Side-chain changes in a nanobody against a HAD hydrolase-like protein

The starting design was a 120-residue nanobody, modelled with its CDR3 loop lying across several loops and helices of a HAD hydrolase-like protein from Bacillales. All structures and binding effects described here were predicted by computation, and none was measured.

Target sequence: MLQALIFDMDGTLFQTDKILELSLDDTFDHLRSLQLWDTVTPIDKYREIMGVPLPKVWEALLPDHSIEIREQTDAYFLDRIIENIKSGKGSLYPNVKEIFTYIKENNCSIYIASNGLKEYLRAIVTYYALDKWVIE

Starting nanobody: QVKLQQSGGGLVQPGGSLRLSCAASESISGFYYKGWYRQAPGNQRELVATIYKNGDIEYADSVKGRFTISRDNAKNTVYLQMNNLEPGDTAVYYCNLALLNLRLEEIPYWGQGTQVTVSS

The two are predicted to dock like this:
């Protein structure tokens, strides 16, 4: 008998790519407003480097900017991700809540695992009210 | 590839002090977590202390008030000052630094470990 199921948040329950691309565009809008960027958001380049550590991402996207600007950009990006989730601009995959209801009706516990930031995970859990099914 | 070299540690009597160091081969300013874990024989590795990128610091309850974590970005080094050591602090101590990738997934790097033994 199954007693507990562990789900991965990113790419399984939550549509992570959508929120990341939105937040990247927000970040480059901010850079444009500061006269630190003057073209479109480099979405195609971003998509090529999804597994790369963030400092290397900013080195690749902002090679002619100072380390200080790249660090500020990183902080802004992470903050925009949290804010966009809290504003409801993300999405769960279809039928997640129905699946959770079925699992709970069968006396199984639900856990969410993520390699990501705790604040990011909490923002998703809170916005979509997943806490009534999920233990941790 | 980031390399972490630990130093410090050793044998100390109860009430004594030790300072652990963890030197990185690259800048540590971009790391989202900079910290120390420990593992006593037969136990799981547990968090001791960490500095987050925003400067916030977290300590395990068992070391709060006795241990102090700090960093020197110019030397790419993280420190753990351990005061008023107790036999229960005996463990292998590991430094752990982590980056994030673009999907906000942790990329952890671990030091080699250093033994701390508190014995009378």
């Amino acid at each position: 008998m199954l007693q507990a199921l562990i789900f991965d948040m990113d790419g399984t329950l939550f549509q992570t790519d959508k929120i990341l691309e939105l937040s990247l565009d927000d970040t480059f809008d901010h850079l444009r407003s500061l006269q630190l960027w003057d073209t479109v958001t480099p979405i195609d380049k971003y998509r090529e480097i999804m597994g790369v550590p963030l400092p290397k991402v900013w080195e690749a996207l902002l090679p002619d900017h100072s380390i200080e600007i790249r660090e500020q950009t990183d902080a802004y990006f992470l903050d925009r991700i949290i804010e966009n989730i809290k504003s409801g601009k993300g999405s769960l995959y279809p039928n997640v809540k129905e699946i959770f209801t079925y699992i709970k009706e069968n006396n199984c516990s639900i856990y969410i695992a993520s390699n990501g930031l705790k604040e990011y995970l909490r923002a998703i859990v809170t916005y979509y009210a997943l806490d009534k099914w999920v233990i941790e | 590839q980031v390399k972490l070299q630990q130093s410090g540690g050793g044998l100390v009597q109860p009430g004594g002090s030790l300072r652990l160091s963890c030197a990185a081969s690259e800048s540590i300013s971009g790391f989202y977590y900079k910290g120390w874990y420990r593992q006593a024989p037969g136990n799981q590795r547990e968090l001791v202390a960490t500095i987050y990128k925003n400067g916030d610091i977290e300590y395990a309850d068992s070391v709060k008030g006795r241990f102090t974590i700090s960093r020197d970005n110019a030397k790419n080094t993280v420190y753990l000052q351990m005061n008023n050591l107790e036999p229960g602090d005996t463990a292998v101590y590991y430094c752990n630094l982590a980056l994030l990738n673009l999907r906000l997934e942790e990329i952890p790097y671990w030091g080699q470990g250093t033994q701390v033994t508190v014995s009378s």

Residues are numbered sequentially along each chain, without an antibody numbering scheme. In CDR3, binder Leu100 made a backbone hydrogen bond with target Leu54, while binder Leu102 and Leu104 rested on largely hydrophobic surfaces. Binder Tyr32 in CDR1 and Lys53 in CDR2 both engaged target Asp74. Each variant carried one or two substitutions in the binder and was compared with the incumbent, the best design up to that point.

The first variant, p.Gly30Arg, changed a CDR1 glycine that only grazed target Pro55. It was predicted to be tolerated, with no real gain, and was not kept. Arginine packed on Pro55 and formed a salt bridge with target Glu59, but binder Leu99 lost its hold on Pro55, perhaps cancelling the benefit.

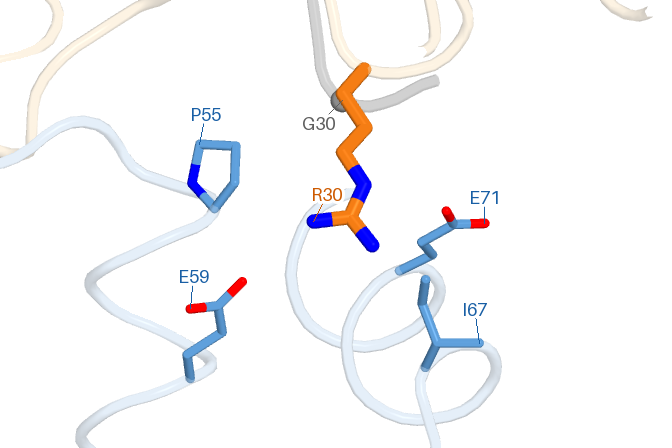
Close-up of p.Gly30Arg with target Pro55 and Glu59, showing the old residue in gray, the new in orange and the target in blue. Throughout, dashed lines are the polar contacts of just the one model drawn; the description keeps to bonds found in a majority of the models.

In CDR3, p.Glu105Asp shortened a side chain that brushed target Asn115 and Gly116. The variant underperformed badly in silico and could not be placed reliably on the target. Such faint contacts do not explain so large an effect.

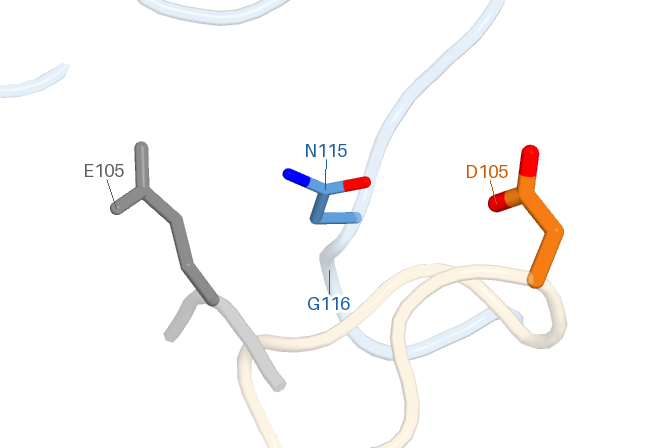
The p.Glu105Asp substitution, overlaid on the earlier pose, beside target Asn115 and Gly116.

Next, p.Ser29Lys was paired with p.Leu102Ser. Ser29 scarcely reached target Glu71, whereas Leu102 packed against target Tyr46, Ile49, Met50, Leu54, Val57 and Phe77. The modelled interaction got stronger, and this variant became the incumbent. Lys29 formed a salt bridge with Glu71, and Ser102 hydrogen-bonded to Tyr46 and the backbone of target Gly51 and Val52. A small polar residue may suit this loop's available backbone groups, though either substitution could have supplied the gain.

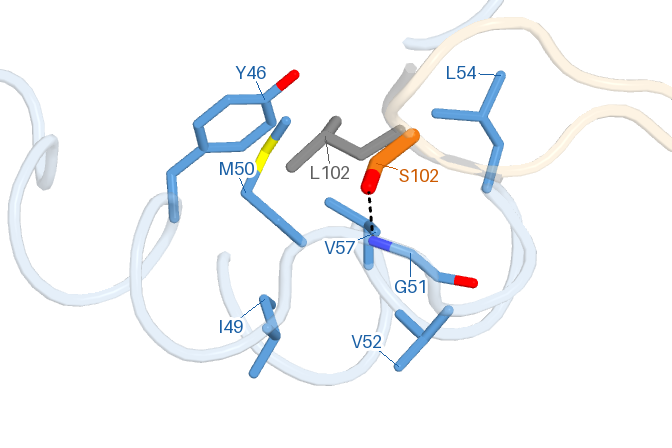
The p.Leu102Ser substitution beside target Tyr46, Met50, Gly51 and Val52.

The following variant combined p.Gly30Phe, at a position lacking steady contacts, with p.Tyr52Glu, which removed a CDR2 ring packed on target Lys118. It outperformed the incumbent in silico and replaced it. Phe30 lay against target Pro55, Ile67, Arg70, Glu71 and Asp74, while Glu52 found no lasting partner. The ring's broad packing probably outweighed the loss of several contacts with Lys118, but its contribution was not isolated.

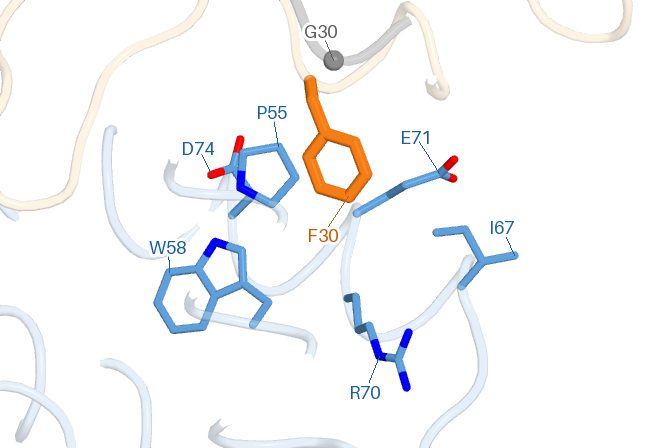
The p.Gly30Phe substitution among target Pro55, Ile67, Arg70, Glu71 and Asp74.

Two CDR3 substitutions came together in p.Ser102Thr and p.Leu104Tyr. Ser102 bonded to the target's Ile49–Val52 loop, and Leu104 packed on target Leu20, Ile81 and Tyr120. This variant was expected to be a much weaker binder. The pose changed, moving Thr102 to target Asp74 and Leu78, and Tyr104 to target Leu117. The added bulk may not have fitted one or both original sites.

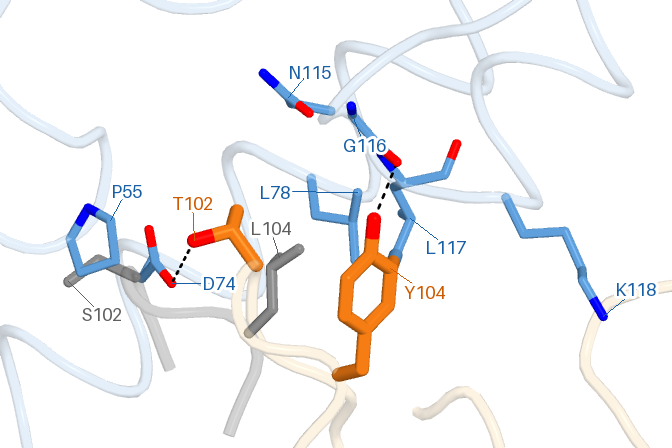
The p.Ser102Thr and p.Leu104Tyr substitutions near target Asp74, Leu78 and Leu117, with the old binder overlaid on the new pose.

In CDR1, p.Lys29Trp and p.Phe30Leu replaced the lysine paired with target Glu71 and the ring spanning five target residues. Together they were predicted to be severely damaging. Trp29 still touched and hydrogen-bonded to Glu71 but offered no charge, and Leu30 reached only target Pro55. Both losses plausibly mattered.

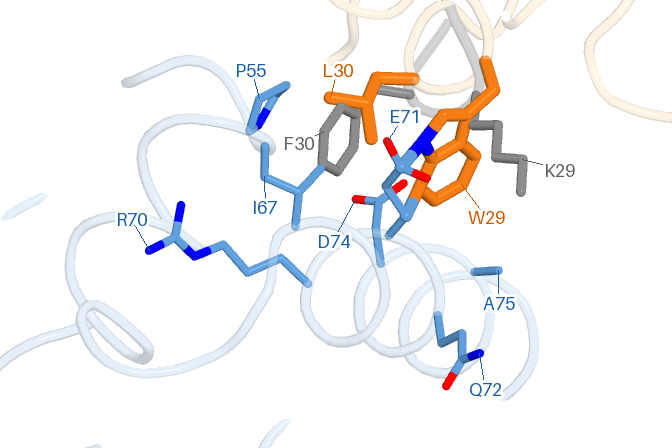
The p.Lys29Trp and p.Phe30Leu substitutions near target Pro55, Ile67 and Glu71.

Another variant joined p.Leu100Trp to p.Asn101Met. Besides its backbone bond to target Leu54, Leu100 packed on target Leu78 and Leu117, while Asn101 touched target Gly51. The modelled interaction became far weaker, and no dependable pose emerged. Tryptophan may have been too large here, although the methionine could also have been responsible.

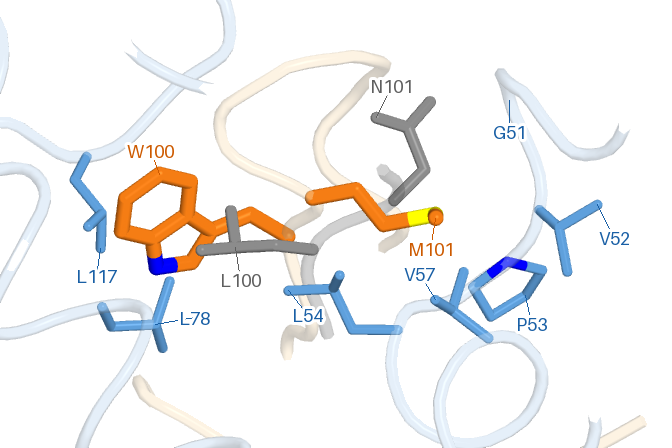
The p.Leu100Trp and p.Asn101Met substitutions, overlaid on the earlier pose, near target Gly51, Leu54 and Leu117.

With p.Phe30Arg and p.Ser102Pro, the changes fell on the ring beside target Pro55 and the serine bonded to the target's Ile49–Val52 loop. The pair underperformed heavily in silico, leaving the binder's position uncertain. Proline has neither a hydroxyl nor a backbone NH, so it probably could not reproduce serine's bonds, and the ring's packing was presumably lost too.

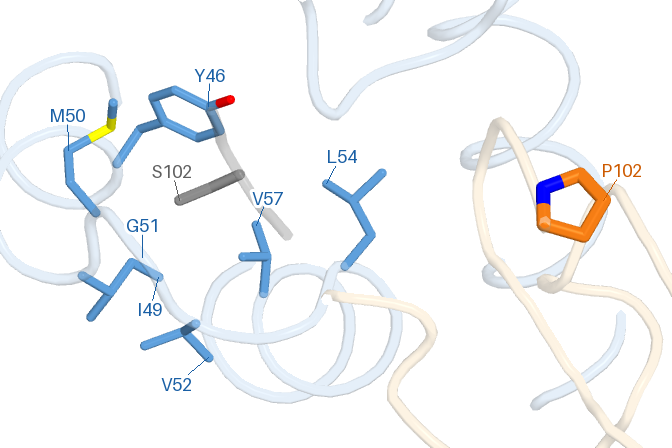
The p.Ser102Pro substitution, overlaid on the earlier pose, beside target Tyr46, Gly51 and Val52.

The CDR1 substitutions p.Ser27Phe and p.Tyr32Ala altered a serine hydrogen-bonded to target Glu71 and a tyrosine now resting on target Leu117. A much weaker binder was expected, with no trustworthy placement. Phenylalanine cannot make the hydroxyl's bond, and alanine was perhaps too short to cover Leu117.

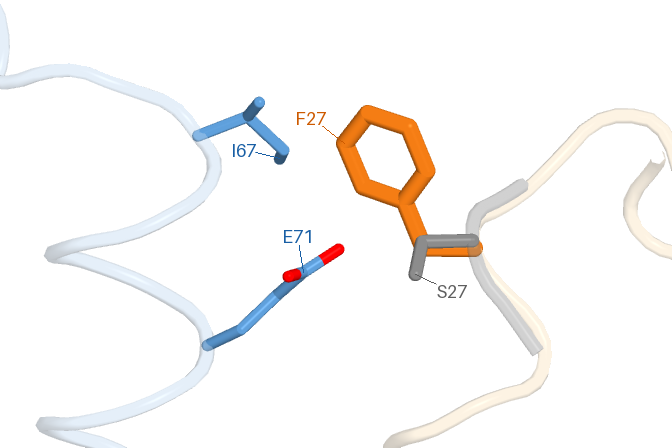
The p.Ser27Phe substitution, overlaid on the earlier pose, near target Ile67 and Glu71.

On its own, p.Leu100Asp put a negative charge where leucine packed on target Leu78 and Leu117. It was predicted to be highly damaging, and the model found no convincing pose. Burying a carboxylate among leucines would be costly, which probably explains the result.

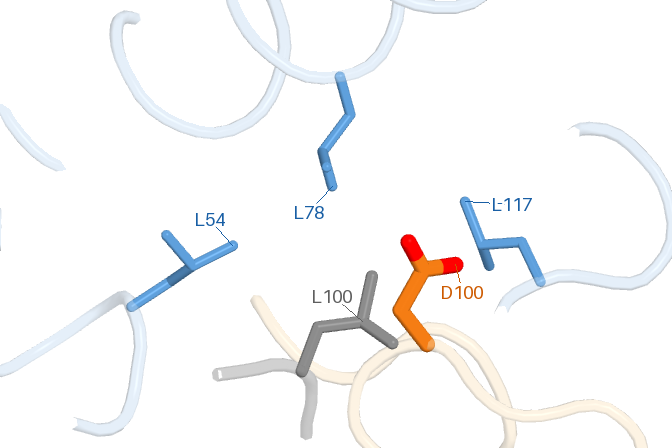
The p.Leu100Asp substitution, overlaid on the earlier pose, among target Leu54, Leu78 and Leu117.

Further along CDR3, p.Glu106Leu changed a residue that shared a backbone hydrogen bond with target Asn115. The modelled interaction got weaker. Leucine kept that bond and added packing on Asn115 and target Gly116, so the contacts offer no clear explanation.

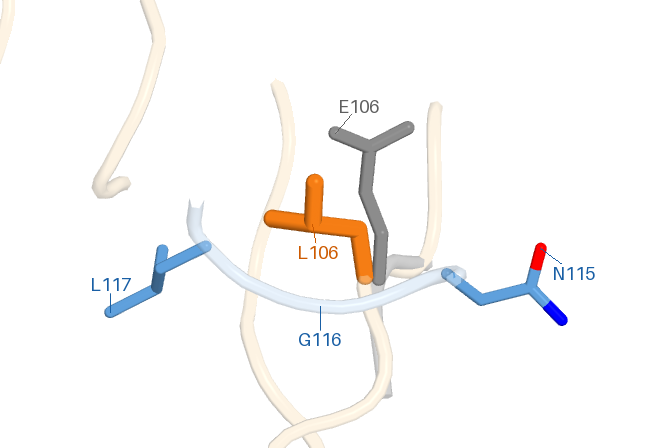
The p.Glu106Leu substitution beside target Asn115 and Gly116.

The single substitution p.Tyr32Ile exchanged the CDR1 ring on target Leu117 for a branched aliphatic side chain. It was predicted to be advantageous and gave the new incumbent. Ile32 packed on both Gly116 and Leu117 of the target, binder Tyr33 also reached Gly116, and binder Glu52 gained a salt bridge with target Lys118. The more compact residue seemingly let the binder settle against this loop, although binder Glu106 lost its backbone bond with target Asn115.

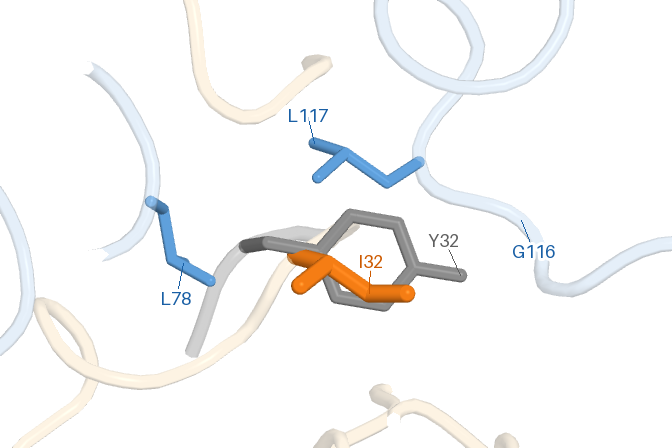
The p.Tyr32Ile substitution beside target Gly116 and Leu117.

Then p.Lys29Ser and p.Ile32Tyr restored two starting residues, replacing the lysine paired with target Glu71 and the isoleucine on target Gly116 and Leu117. The variant underperformed by a wide margin in silico. Ser29 made a hydrogen bond to Glu71 in place of the salt bridge, and Tyr32 touched only Leu117. The drop exceeded the earlier gain from isoleucine, suggesting that the charge at position 29 also mattered.

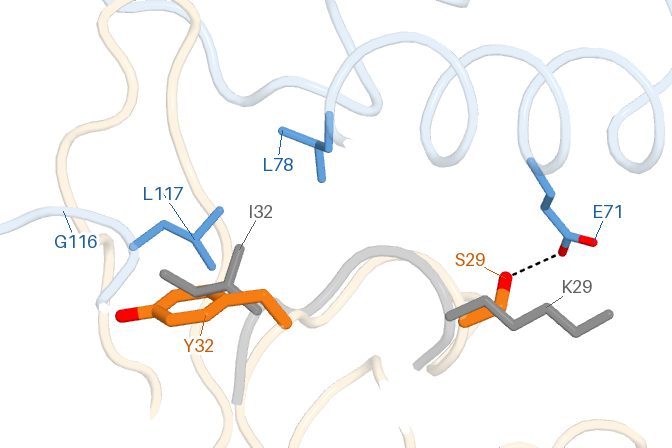
The p.Lys29Ser and p.Ile32Tyr substitutions near target Glu71, Gly116 and Leu117.

Two arginines entered through p.Lys53Arg and p.Leu100Arg. Lys53 paired with target Asp74 and packed on target Leu78 and Leu117, while Leu100 now lay against target Leu54 and Asn115. The result was expected to be a weaker binder. Arg53 switched its salt bridge to target Asp79 and left Leu117, and Arg100 kept only the backbone bond to Leu54. Reduced packing at either position may have been the cause.

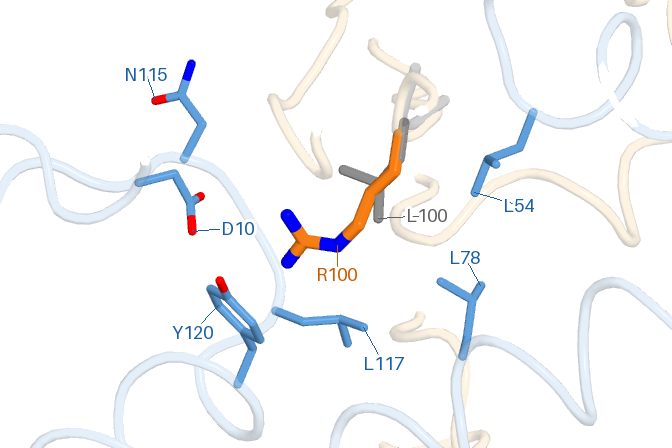
The p.Leu100Arg substitution near target Leu54, Asn115 and Leu117.

Another pairing was p.Phe30Lys with p.Glu106His. Phe30 covered the target patch from Pro55 to Asp74, and Glu106 touched target Asn115 and bonded to the backbone of target Gly116. The modelled interaction weakened sharply. His106 hydrogen-bonded to Asn115, but Lys30 touched only Pro55, and binder Ser27 lost its bond to target Glu71. Losing the ring again seemed costly, though histidine may have contributed.

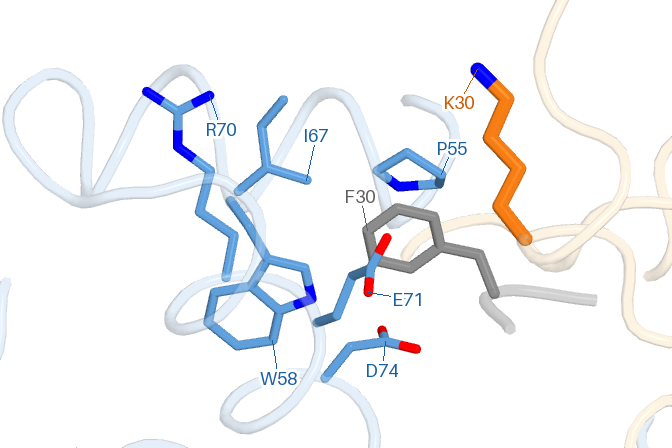
The p.Phe30Lys substitution among target Pro55, Ile67, Arg70 and Glu71.

In CDR3, p.Leu100His and p.Ser102Gln changed the leucine on target Leu54 and the serine bonded to the target's Ile49–Val52 loop. They were predicted to be very damaging, and no pose was credible. Histidine may have substituted poorly for aliphatic packing, and glutamine may have been too long to bond as serine did.

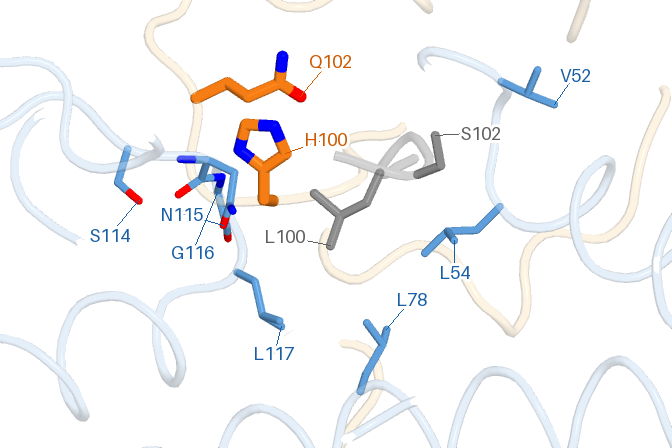
The p.Leu100His and p.Ser102Gln substitutions, overlaid on the earlier pose, near target Val52, Leu54 and Asn115.

The substitution p.Leu100Lys placed a positive charge where leucine packed on target Leu54 and Asn115. It underperformed in silico. Lysine retained the backbone bond, packed on Leu54 and Leu117 and formed a salt bridge with target Asp10, but binder Glu52 lost its own with target Lys118. The new ion pair probably did not repay the cost of bringing a charge into hydrophobic surroundings.

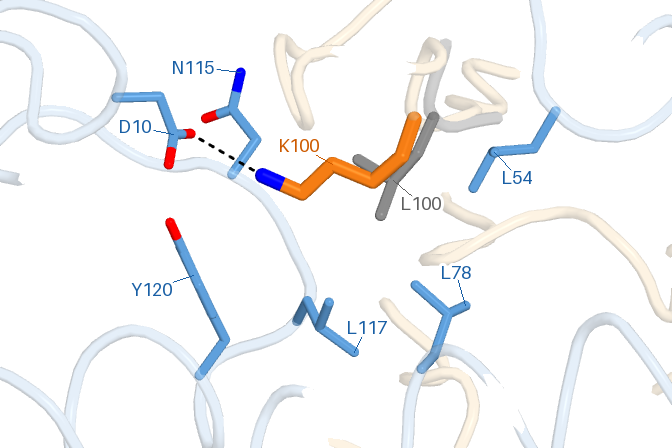
The p.Leu100Lys substitution near target Asp10, Leu54 and Leu117.

The best design overall carried p.Ser29Lys, p.Gly30Phe, p.Tyr32Ile, p.Tyr52Glu and p.Leu102Ser. It had a confidently modelled interface and was expected to be a much stronger binder than the starting nanobody.

Final nanobody: QVKLQQSGGGLVQPGGSLRLSCAASESIKFFIYKGWYRQAPGNQRELVATIEKNGDIEYADSVKGRFTISRDNAKNTVYLQMNNLEPGDTAVYYCNLALLNSRLEEIPYWGQGTQVTVSS

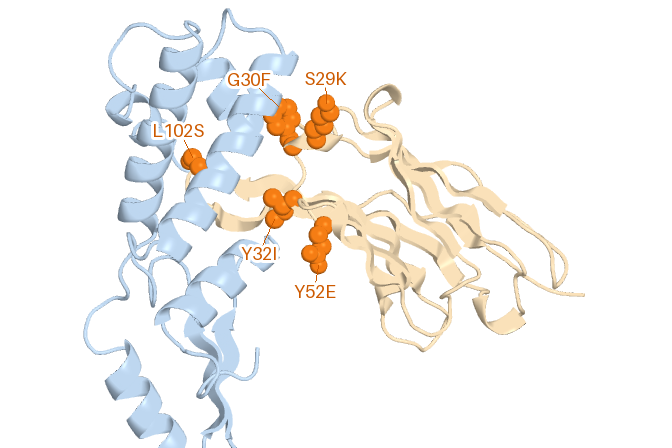
The whole final complex, with the target pale blue, the binder pale orange and side chains that differ from the start as orange spheres.

For this target, the predictions favored a CDR1 with lysine at position 29 facing target Glu71, an aromatic ring at 30 between target Pro55 and the Ile67–Asp74 helix, and compact isoleucine at 32 on target Gly116 and Leu117. In CDR3 they favored leucine at 100 beside target Leu54, small polar serine at 102 against the Ile49–Val52 backbone, and leucine at 104 on target Leu20, Ile81 and Tyr120. In and beside CDR2, binder Lys53 paired with target Asp74, and binder Glu52 and Glu58 with target Lys118. Only the preferences at 32, 100, 105 and 106 rested on single substitutions with a clear effect.

The predictions argued against charge at position 100, shortening binder Glu105 and putting leucine at 106. Less directly, they disfavored rings at 100, other replacements for serine at 102 and removal of the ring at 30. A new salt bridge alone did not ensure a predicted gain, so each was best judged alongside the contacts it displaced.